Designing a minibinder for a Chromobacterium DNA-binding protein

How does one protein take hold of another's exposed strands? Their backbone amides and carbonyls are already well served by water, so a binder has to offer hydrogen bonds in the right register while accommodating a mixture of greasy, polar and charged side chains. That is the problem posed by our target, a DNA-binding protein from Chromobacterium. Nothing here has been tested at the bench: the structures and the effects on binding all come from a model.

The target sequence is: MTYPTKCQYTVRPTLSTDEFAKAVGLRSPSIRKSYSRKGHALGIQPIKLPNGKLRWPLDKIEQLLTGAQQ

We start from this 90-residue minibinder: SSSVGFKVEIFLGPFSNTLDVVLVRKDDPSKVLLLTVTFDKVNEAKKVDVEAEKKGDKYLATLTLLDKDGNELATKSGIVSDDYVVFTIN

Here is the predicted structure of the unmutated complex.
């Protein structure tokens, strides 16, 4: 027997690379270069989507901008 | 329940009013679906119910967007098949 499988998933707020760059006052190429070289930018690791698009975790960015880091 | 399981990750783009839903078939991880939903109140979405039903050789995917209290914000449905898998790889 086959019937619909329903699962609930939590939404993860993220920014594009262009949005991240604007938020932190940098240019997108600088962030992309840092990611290419180090796997992160400003200490933040993005999620890479299947289409190659990068998603930058908003909670980490907000922590950076408020100065509330460990 | 469906015999086909998916790994699901859901990413909100609050400034572009987008929700990116990535479904990866657990039985064949090379089969990846990317669904993008755009609507005005996407920023209120905190949870998404994902339902996938096999229809012949395709899948009917139904996304129900929920706020933090579980109230329905929107429901979006689409037919997804291997022929329409959105992917890009660097």
């Amino acid at each position: 027997m086959t019937y619909p499988t329903k699962c609930q998933y939590t939404v993860r707020p993220t920014l594009s690379t262009d949005e991240f760059a604007k938020a932190v006052g940098l240019r997108s190429p600088s962030i992309r270069k840092s990611y290419s070289r180090k796997g992160h930018a400003l200490g933040i690791q993005p999620i890479k989507l299947p289409n190659g698009k990068l998603r930058w975790p908003l909670d980490k960015i907000e922590q950076l901008l408020t100065g509330a880091q460990q | 329940s469906s015999s086909v399981g998916f790994k699901v990750e859901i990413f909100l783009g609050p400034f572009s009013n987008t929700l990116d839903v990535v479904l990866v078939r657990k039985d064949d991880p090379s089969k990846v679906l990317l669904l993008t939903v755009t609507f005005d109140k996407v920023n209120e979405a905190k949870k998404v119910d994902v339902e996938a039903e096999k229809k012949g050789d395709k899948y009917l995917a139904t996304l129900t967007l929920l706020d933090k209290d579980g109230n329905e914000l929107a429901t979006k449905s689409g037919i997804v098949s291997d022929d329409y898998v959105v992917f890009t790889i660097n």

In the starting model, the binder's first strand pairs with the backbone of target Arg12 and Thr14, and its fourth strand pairs with target Cys7, Tyr9 and Val11. The second and third strands meet the target around Leu49, Pro50 and Asn51. Each round makes one or more changes, always in the binder, and compares the result with the best design so far.

We begin with Pro14 to Val, and the design is predicted to bind far more tightly. This loop position, just past the first strand, used to rest against target Leu15. Valine instead contacts target Pro13 and Leu58 and makes a backbone hydrogen bond with target Thr14. Proline has no amide hydrogen to donate, so replacing it probably lets the strand pairing run further. We keep this change.

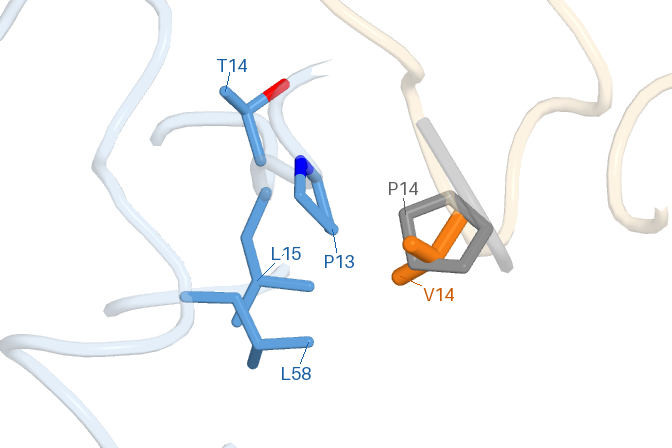
Pro14 to Val beside target Pro13, Thr14, Leu15 and Leu58, with the old side chain gray, the new one orange and the target's residues blue. Dashes in these pictures mark polar contacts in a single prediction; the text follows the consensus of the predictions, so the two can differ.

Round two combines Ser2 to Trp, Phe6 to Ile, Val14 to Leu and Val48 to Trp, and it ranks lower. Leu14 keeps the contact with target Pro13 but loses Leu58 and the backbone bond to Thr14. In the fourth strand, Trp48 leans on target Tyr9 and Val11, while binder Leu12 and Leu19 lose that valine. Positions 2 and 6 make no lasting contact. The lost bond or the bulky indole could be responsible, but we cannot separate them.

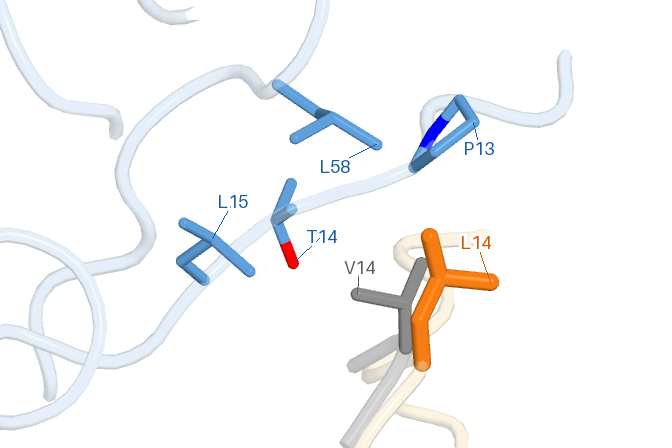
Val14 to Leu, with target Pro13, Thr14, Leu15 and Leu58.

With Val4 to Leu, Gly5 to Pro and Val86 to His, the modelled interface improves. None of the old residues held the target. Now Leu4, in the N-terminal loop, reaches target Thr5, Cys7 and Tyr9, and His86, in the seventh strand, grazes target Asn51. Pro5 makes no contact, though it may stiffen the loop. The credit belongs to the group, and all three go forward.

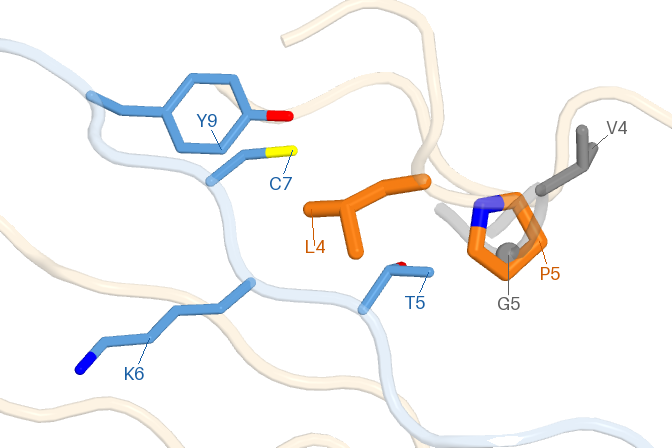
Val4 to Leu and Gly5 to Pro, with target Thr5, Lys6, Cys7 and Tyr9.

Next come Phe11 to Asp, Asp20 to Gln and Val48 to Tyr. By the model, this design is much less likely to bind, and it cannot be placed reliably on the target. We can only ask what was removed. Phe11, in the first strand, lay across target Arg12, Thr14, Ile47 and Leu49, and a small carboxylate seems a poor substitute on that partly greasy surface. Asp20 lay near target Leu49 and Val48 took part in strand pairing, so they may matter too.

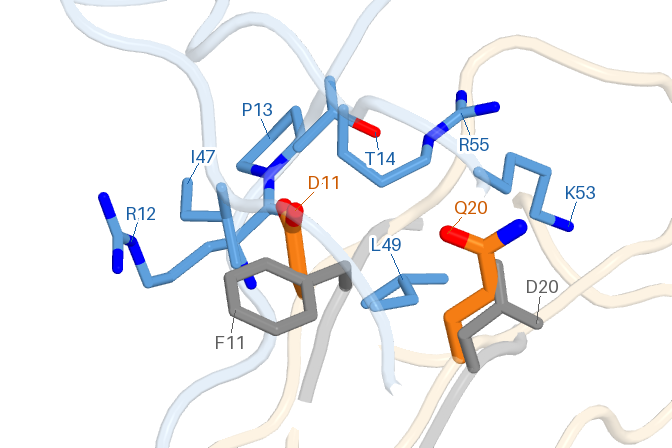
Phe11 to Asp and Asp20 to Gln, laid onto the earlier design's pose, with target Arg12, Thr14, Ile47, Leu49, Lys53 and Arg55.

Round five, Leu12 to Arg, leaves the ranking about where it was. Both residues make the same backbone bonds to target Arg12 and Thr14. The arginine adds contact with target Val11 and Pro13, but binder Ile10 loses Val11, and binder Ala52 loses its backbone bond to target Thr5. Gains and losses may cancel, and the change is not adopted.

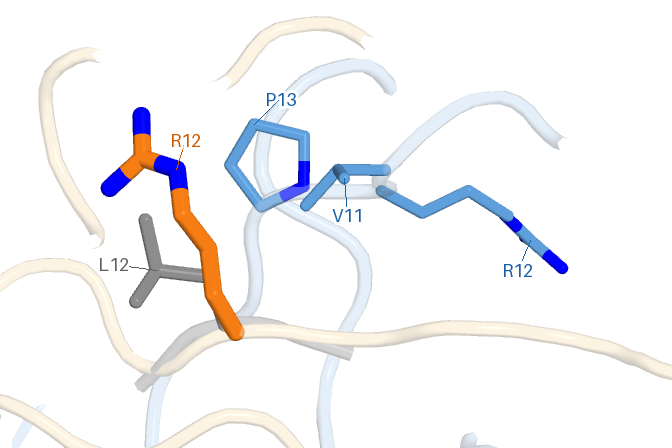
Leu12 to Arg, with target Val11, Arg12 and Pro13.

Leu34 to Lys, on its own, is predicted to be very harmful. The leucine, in the third strand, sat against the target's loop at Pro50 and Asn51. Lysine gives up those contacts and puts a positive charge near target Lys53. Lost nonpolar contact and charge repulsion probably both contribute.

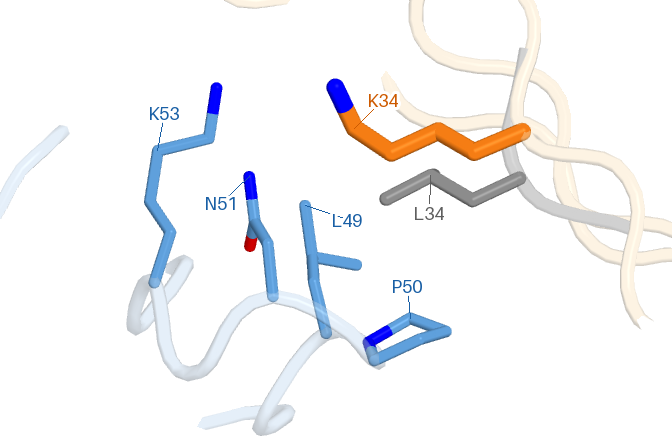
Leu34 to Lys, with target Leu49, Pro50, Asn51 and Lys53.

Round seven makes Ser2 to Asn, Leu12 to Arg, Asn43 to Tyr and Lys47 to Ala, and the result ranks higher. Binder Arg12 keeps the backbone bonds and lies along target Val11. Ala47 retains the lysine's contact with target Gln8 but not Thr10. Asn2 only brushes target Thr5, and Tyr43 stays clear of the interface. Elsewhere, binder Val14 gains target Leu15 and binder Glu51 gains target Pro4, while binder Leu4 lets go of target Cys7 and Tyr9. The arginine alone was neutral, and these contacts offer no clear explanation for the gain. All four changes join the best design so far.

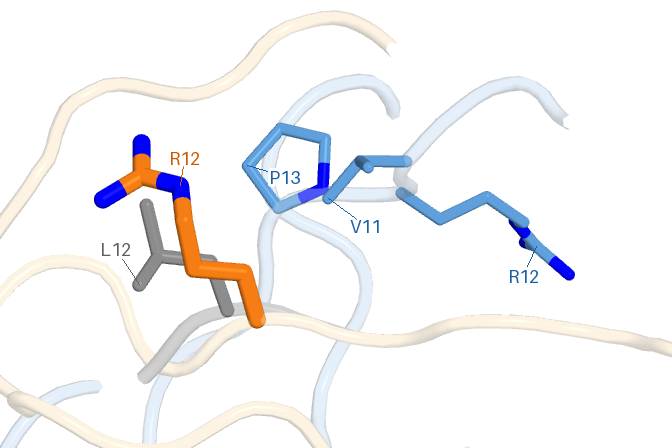
Leu12 to Arg, with target Val11, Arg12 and Pro13.

Now take Phe11 to Ser, Leu19 to Ala and Asp20 to Gln. The modelled interface deteriorates sharply. Serine reaches only target Arg12, abandoning Thr14, Ile47 and Leu49. In the second strand, Ala19 loses a faint touch on target Val11, and Gln20 still meets target Leu49. The missing ring is the likeliest cause, though it is not isolated.

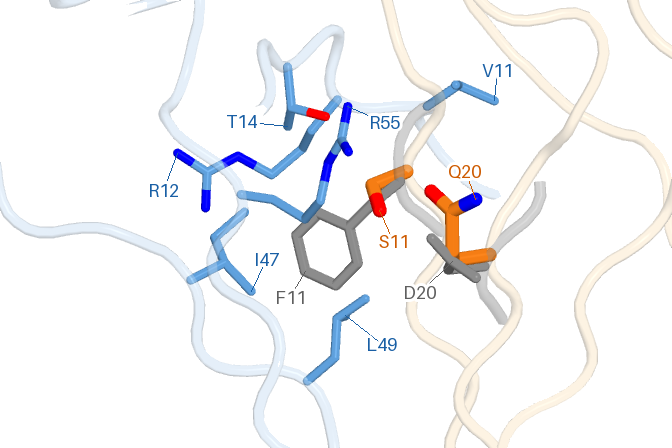
Phe11 to Ser and Asp20 to Gln, with target Val11, Arg12, Thr14, Ile47, Leu49 and Arg55.

Leu4 to Asn, Phe11 to Ile and Phe15 to Val together make binding much less likely, by the model, which finds no convincing arrangement for the pair. Leu4 had covered target Thr5, and Phe15 had rested on the target's helix at Glu19. Isoleucine keeps position 11 hydrophobic, so greasiness alone may not be enough there, but the other two changes cloud that inference.

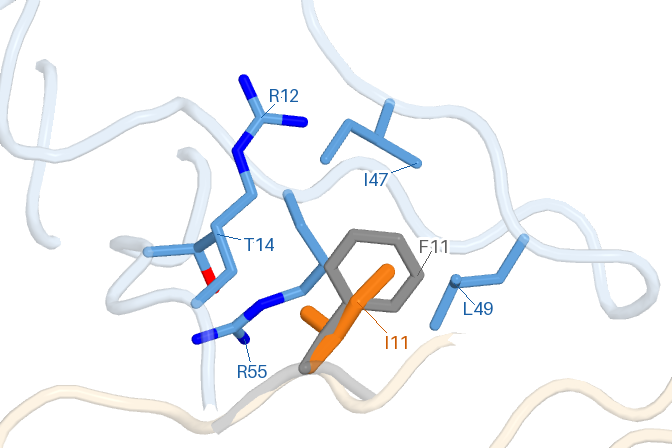
Phe11 to Ile, with target Arg12, Thr14, Ile47, Leu49 and Arg55.

Round ten brings Glu51 to Leu, Ala52 to Gly, Glu53 to Leu and Leu66 to Val, and it ranks far lower. The binder adopts a different pose. The old fourth strand followed target Thr2, Pro4 and Lys6, with Ala52 bonded to the backbone of target Thr5. Now that bond is gone, Leu51 pairs with target Cys7, and Leu53 meets target Tyr9. Val66 loses a light touch on target Gln8. The strand seems to have slipped register, perhaps helped by glycine's flexibility.

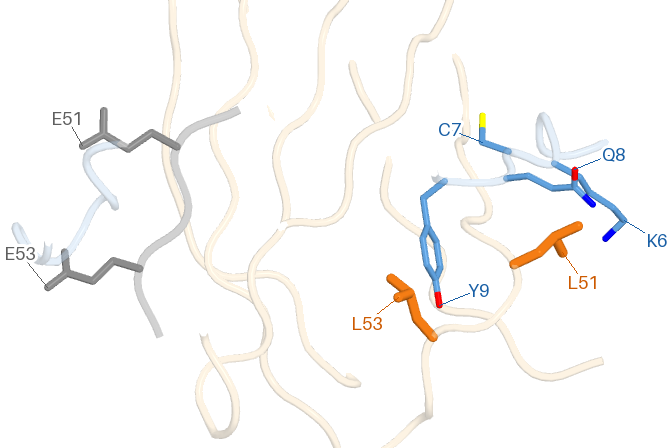
Glu51 to Leu and Glu53 to Leu, with the old binder laid onto the new pose beside target Lys6, Cys7, Gln8 and Tyr9.

A single change, Ile10 to Tyr, is predicted to bind much more weakly. This first-strand position keeps its contact with target Tyr9 and its backbone bond to target Arg12, and even adds target Val11. But binder Val8 loses target Tyr9, and binder Leu4 loses target Thr5. The ring may displace its neighbors, although with contacts also gained elsewhere, the size of the drop is hard to explain.

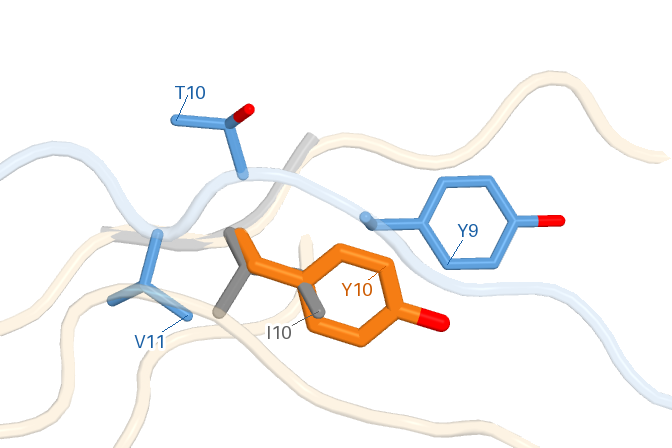
Ile10 to Tyr, with target Tyr9, Thr10 and Val11.

Asn2 to Gly, Phe11 to Tyr and Asp49 to Thr are predicted to be harmless as a set, without being helpful. Tyr11 covers the same target residues as phenylalanine, which suggests that the ring is what counts and a hydroxyl can be accommodated. Thr49 trades a hydrogen bond to target Gln8 for contact with target Lys6, and position 2 remains marginal. The best design so far stands.

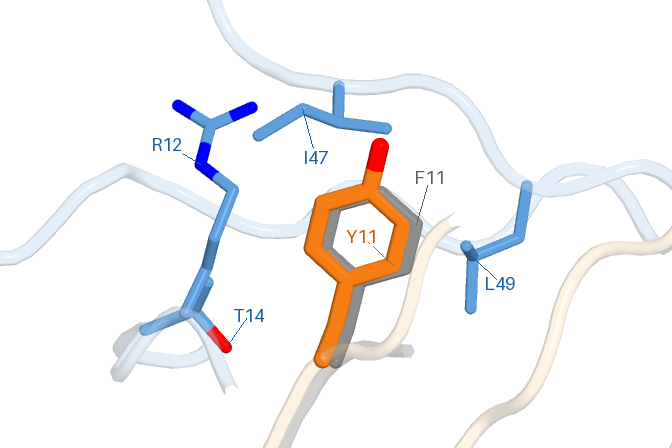
Phe11 to Tyr, with target Arg12, Thr14, Ile47 and Leu49.

After Phe11 to Gln, Val50 to Ile, Glu51 to Arg and Leu66 to Gln, the design is predicted to bind more weakly. Gln11 holds target Thr14 and Ile47 but misses Arg12 and Leu49. Ile50 behaves like the valine, pairing with target Cys7 and contacting Tyr9. Arg51 only skims target Thr5 and Lys6, where glutamate had lain against Pro4 and Lys6. Gln66 gains a hydrogen bond to target Gln8 as binder Asp49 loses its own. Thinner contact at 11 and 51 is a plausible cause.

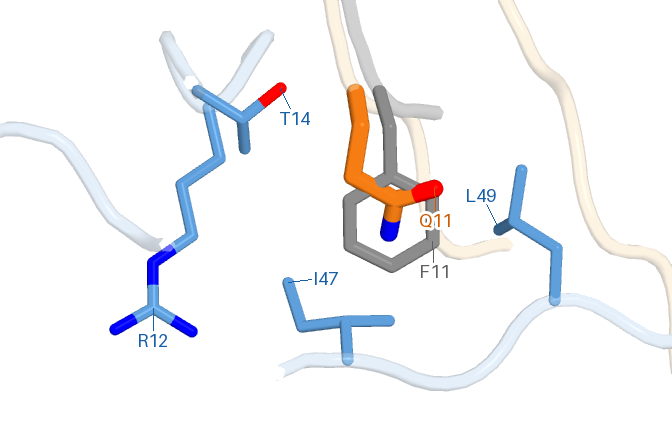
Phe11 to Gln, with target Arg12, Thr14, Ile47 and Leu49.

Round fourteen tries Arg12 to Leu, Gly13 to Asp, Ala47 to Pro and Asp49 to Pro, and ranks about level. Leu12 preserves the backbone bonds but leaves target Val11. Asp13 forms a salt bridge with target Arg55, yet also approaches the like charge of target Glu19. Both prolines contact target Gln8, though position 49 loses its hydrogen bond there, and binder Lys46 no longer pairs with target Val11. These effects may offset one another, and nothing is kept.

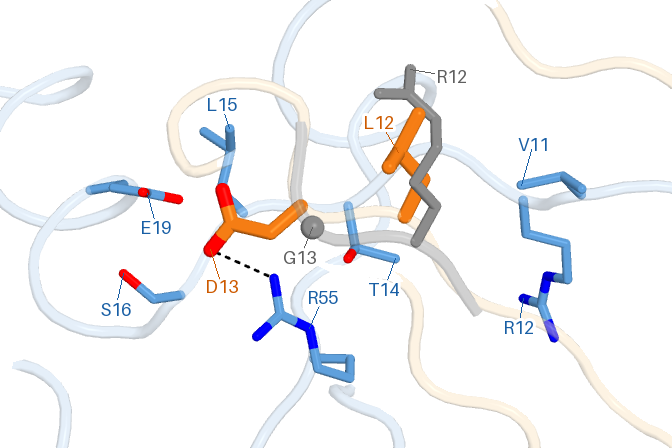
Arg12 to Leu and Gly13 to Asp, with target Val11, Arg12, Thr14, Glu19 and Arg55.

The combination of Gly13 to Asn, Val32 to Phe, Ala45 to Ile and Val50 to Trp is predicted to be very harmful. Every side chain grows, and each finds a partner: Asn13 meets target Arg55, Phe32 stays on target Pro50, Ile45 reaches target Val11, and Trp50 keeps target Cys7 and Tyr9. Meanwhile binder Phe11 loses target Thr14, binder Arg12 loses target Val11, and binder Leu34 loses target Pro50. The added bulk may be prying established contacts apart.

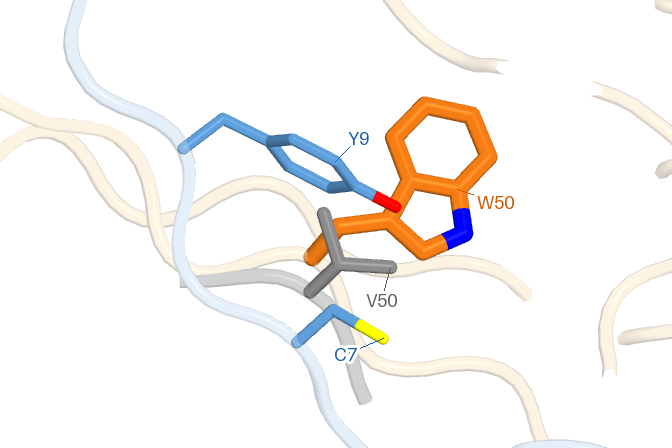
Val50 to Trp, with target Cys7 and Tyr9.

With Leu4 to Gly, Phe15 to Leu and Glu51 to Gln, the ranking falls a long way. Gly4 no longer reaches target Thr5, Leu15 scarcely meets target Glu19, and Gln51 keeps target Pro4 but loses Lys6. Binder Asp49 picks up a salt bridge to that lysine, apparently without making up the difference. The loss could lie at any of these outlying positions.

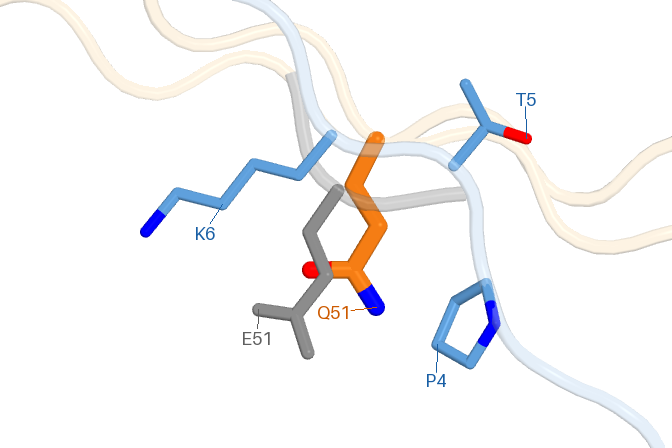
Glu51 to Gln, with target Pro4, Thr5 and Lys6.

Round seventeen combines Phe11 to Asp, Val48 to Phe, Glu51 to Ser and Leu66 to Thr. The model finds binding far less likely and gives no dependable complex. As in round four, a carboxylate replaces the ring over target Ile47 and Leu49, and an aromatic replaces the valine beside target Tyr9 and Val11. Either could be at fault, as could shortening the residues near target Lys6 and Gln8.

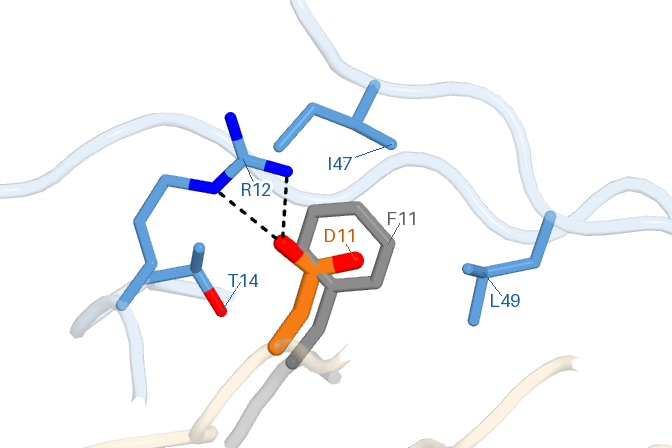
Phe11 to Asp, with target Arg12, Thr14, Ile47 and Leu49.

Arg12 to Ala, made alone, is predicted to weaken binding. The backbone bonds to target Arg12 and Thr14 survive, but the side-chain contact with target Val11 disappears. Since leucine did about as well as arginine without steadily making that contact, a longer side chain, perhaps shielding the backbone bonds or favoring the strand, seems more important than charge.

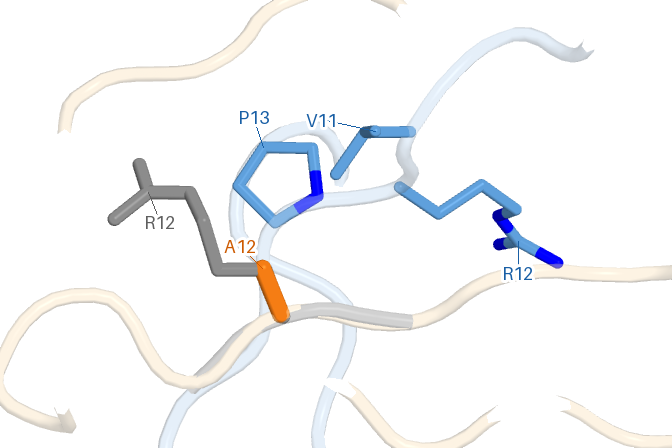
Arg12 to Ala, with target Val11, Arg12 and Pro13.

Then we have Phe11 to Tyr, Gly13 to Ala, Val14 to Leu and Leu34 to Phe, and the modelled interface deteriorates badly. Tyr11 keeps the ring's contacts, and Ala13, like glycine, only grazes target Thr14 and Arg55. Leu14 retains its backbone bond this time and adds target Leu58. Phe34 spreads onto target Leu49, while binder Val32 loses target Pro50. Tyrosine was tolerated earlier, so suspicion falls on the other changes, but the contacts do not account for so large a loss.

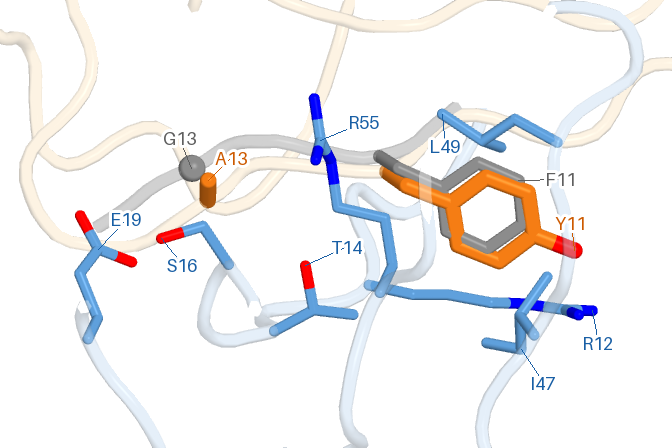
Phe11 to Tyr and Gly13 to Ala, with target Arg12, Thr14, Glu19, Ile47, Leu49 and Arg55.

The best design overall is the one from round seven, carrying Ser2 to Asn, Val4 to Leu, Gly5 to Pro, Leu12 to Arg, Pro14 to Val, Asn43 to Tyr, Lys47 to Ala and Val86 to His. It ranks far above the start, and the model is confident of its interface.

Its sequence is: SNSLPFKVEIFRGVFSNTLDVVLVRKDDPSKVLLLTVTFDKVYEAKAVDVEAEKKGDKYLATLTLLDKDGNELATKSGIVSDDYVHFTIN

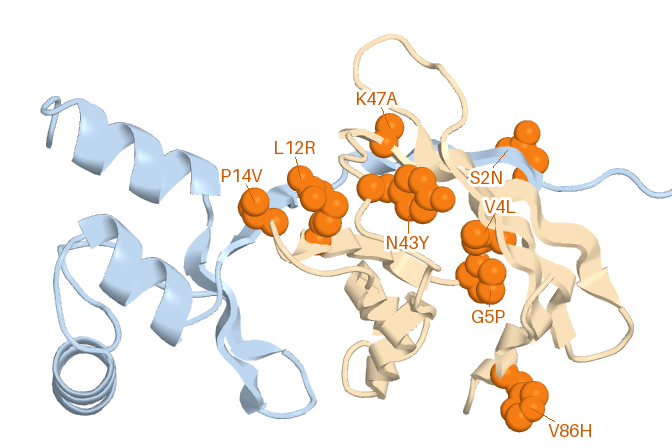
The whole final complex, with the target pale blue, the binder pale orange and the side chains that differ from the start as orange spheres.

So what does this target want? The predictions favor backbone pairing from two binder strands: positions 10, 12 and 14 with target Arg12 and Thr14, and positions 46, 48, 50 and 52 with the target from Val11 back to Thr5. On single changes, they favor valine over proline at binder position 14, isoleucine over tyrosine at 10, a long side chain such as arginine or leucine at 12, and leucine over lysine at 34, against target Pro50 and Asn51.

From grouped changes, and so less certainly, they favor phenylalanine or tyrosine at binder position 11 to cover target Arg12, Thr14, Ile47 and Leu49, and compact valines at 48 and 50. They also lean toward keeping binder Leu4, Phe15 and Glu51 at the edges. What they advise against is removing the ring at 11, placing a positive charge near target Lys53, and crowding the paired strands with large aromatics, even when those appear to add contact.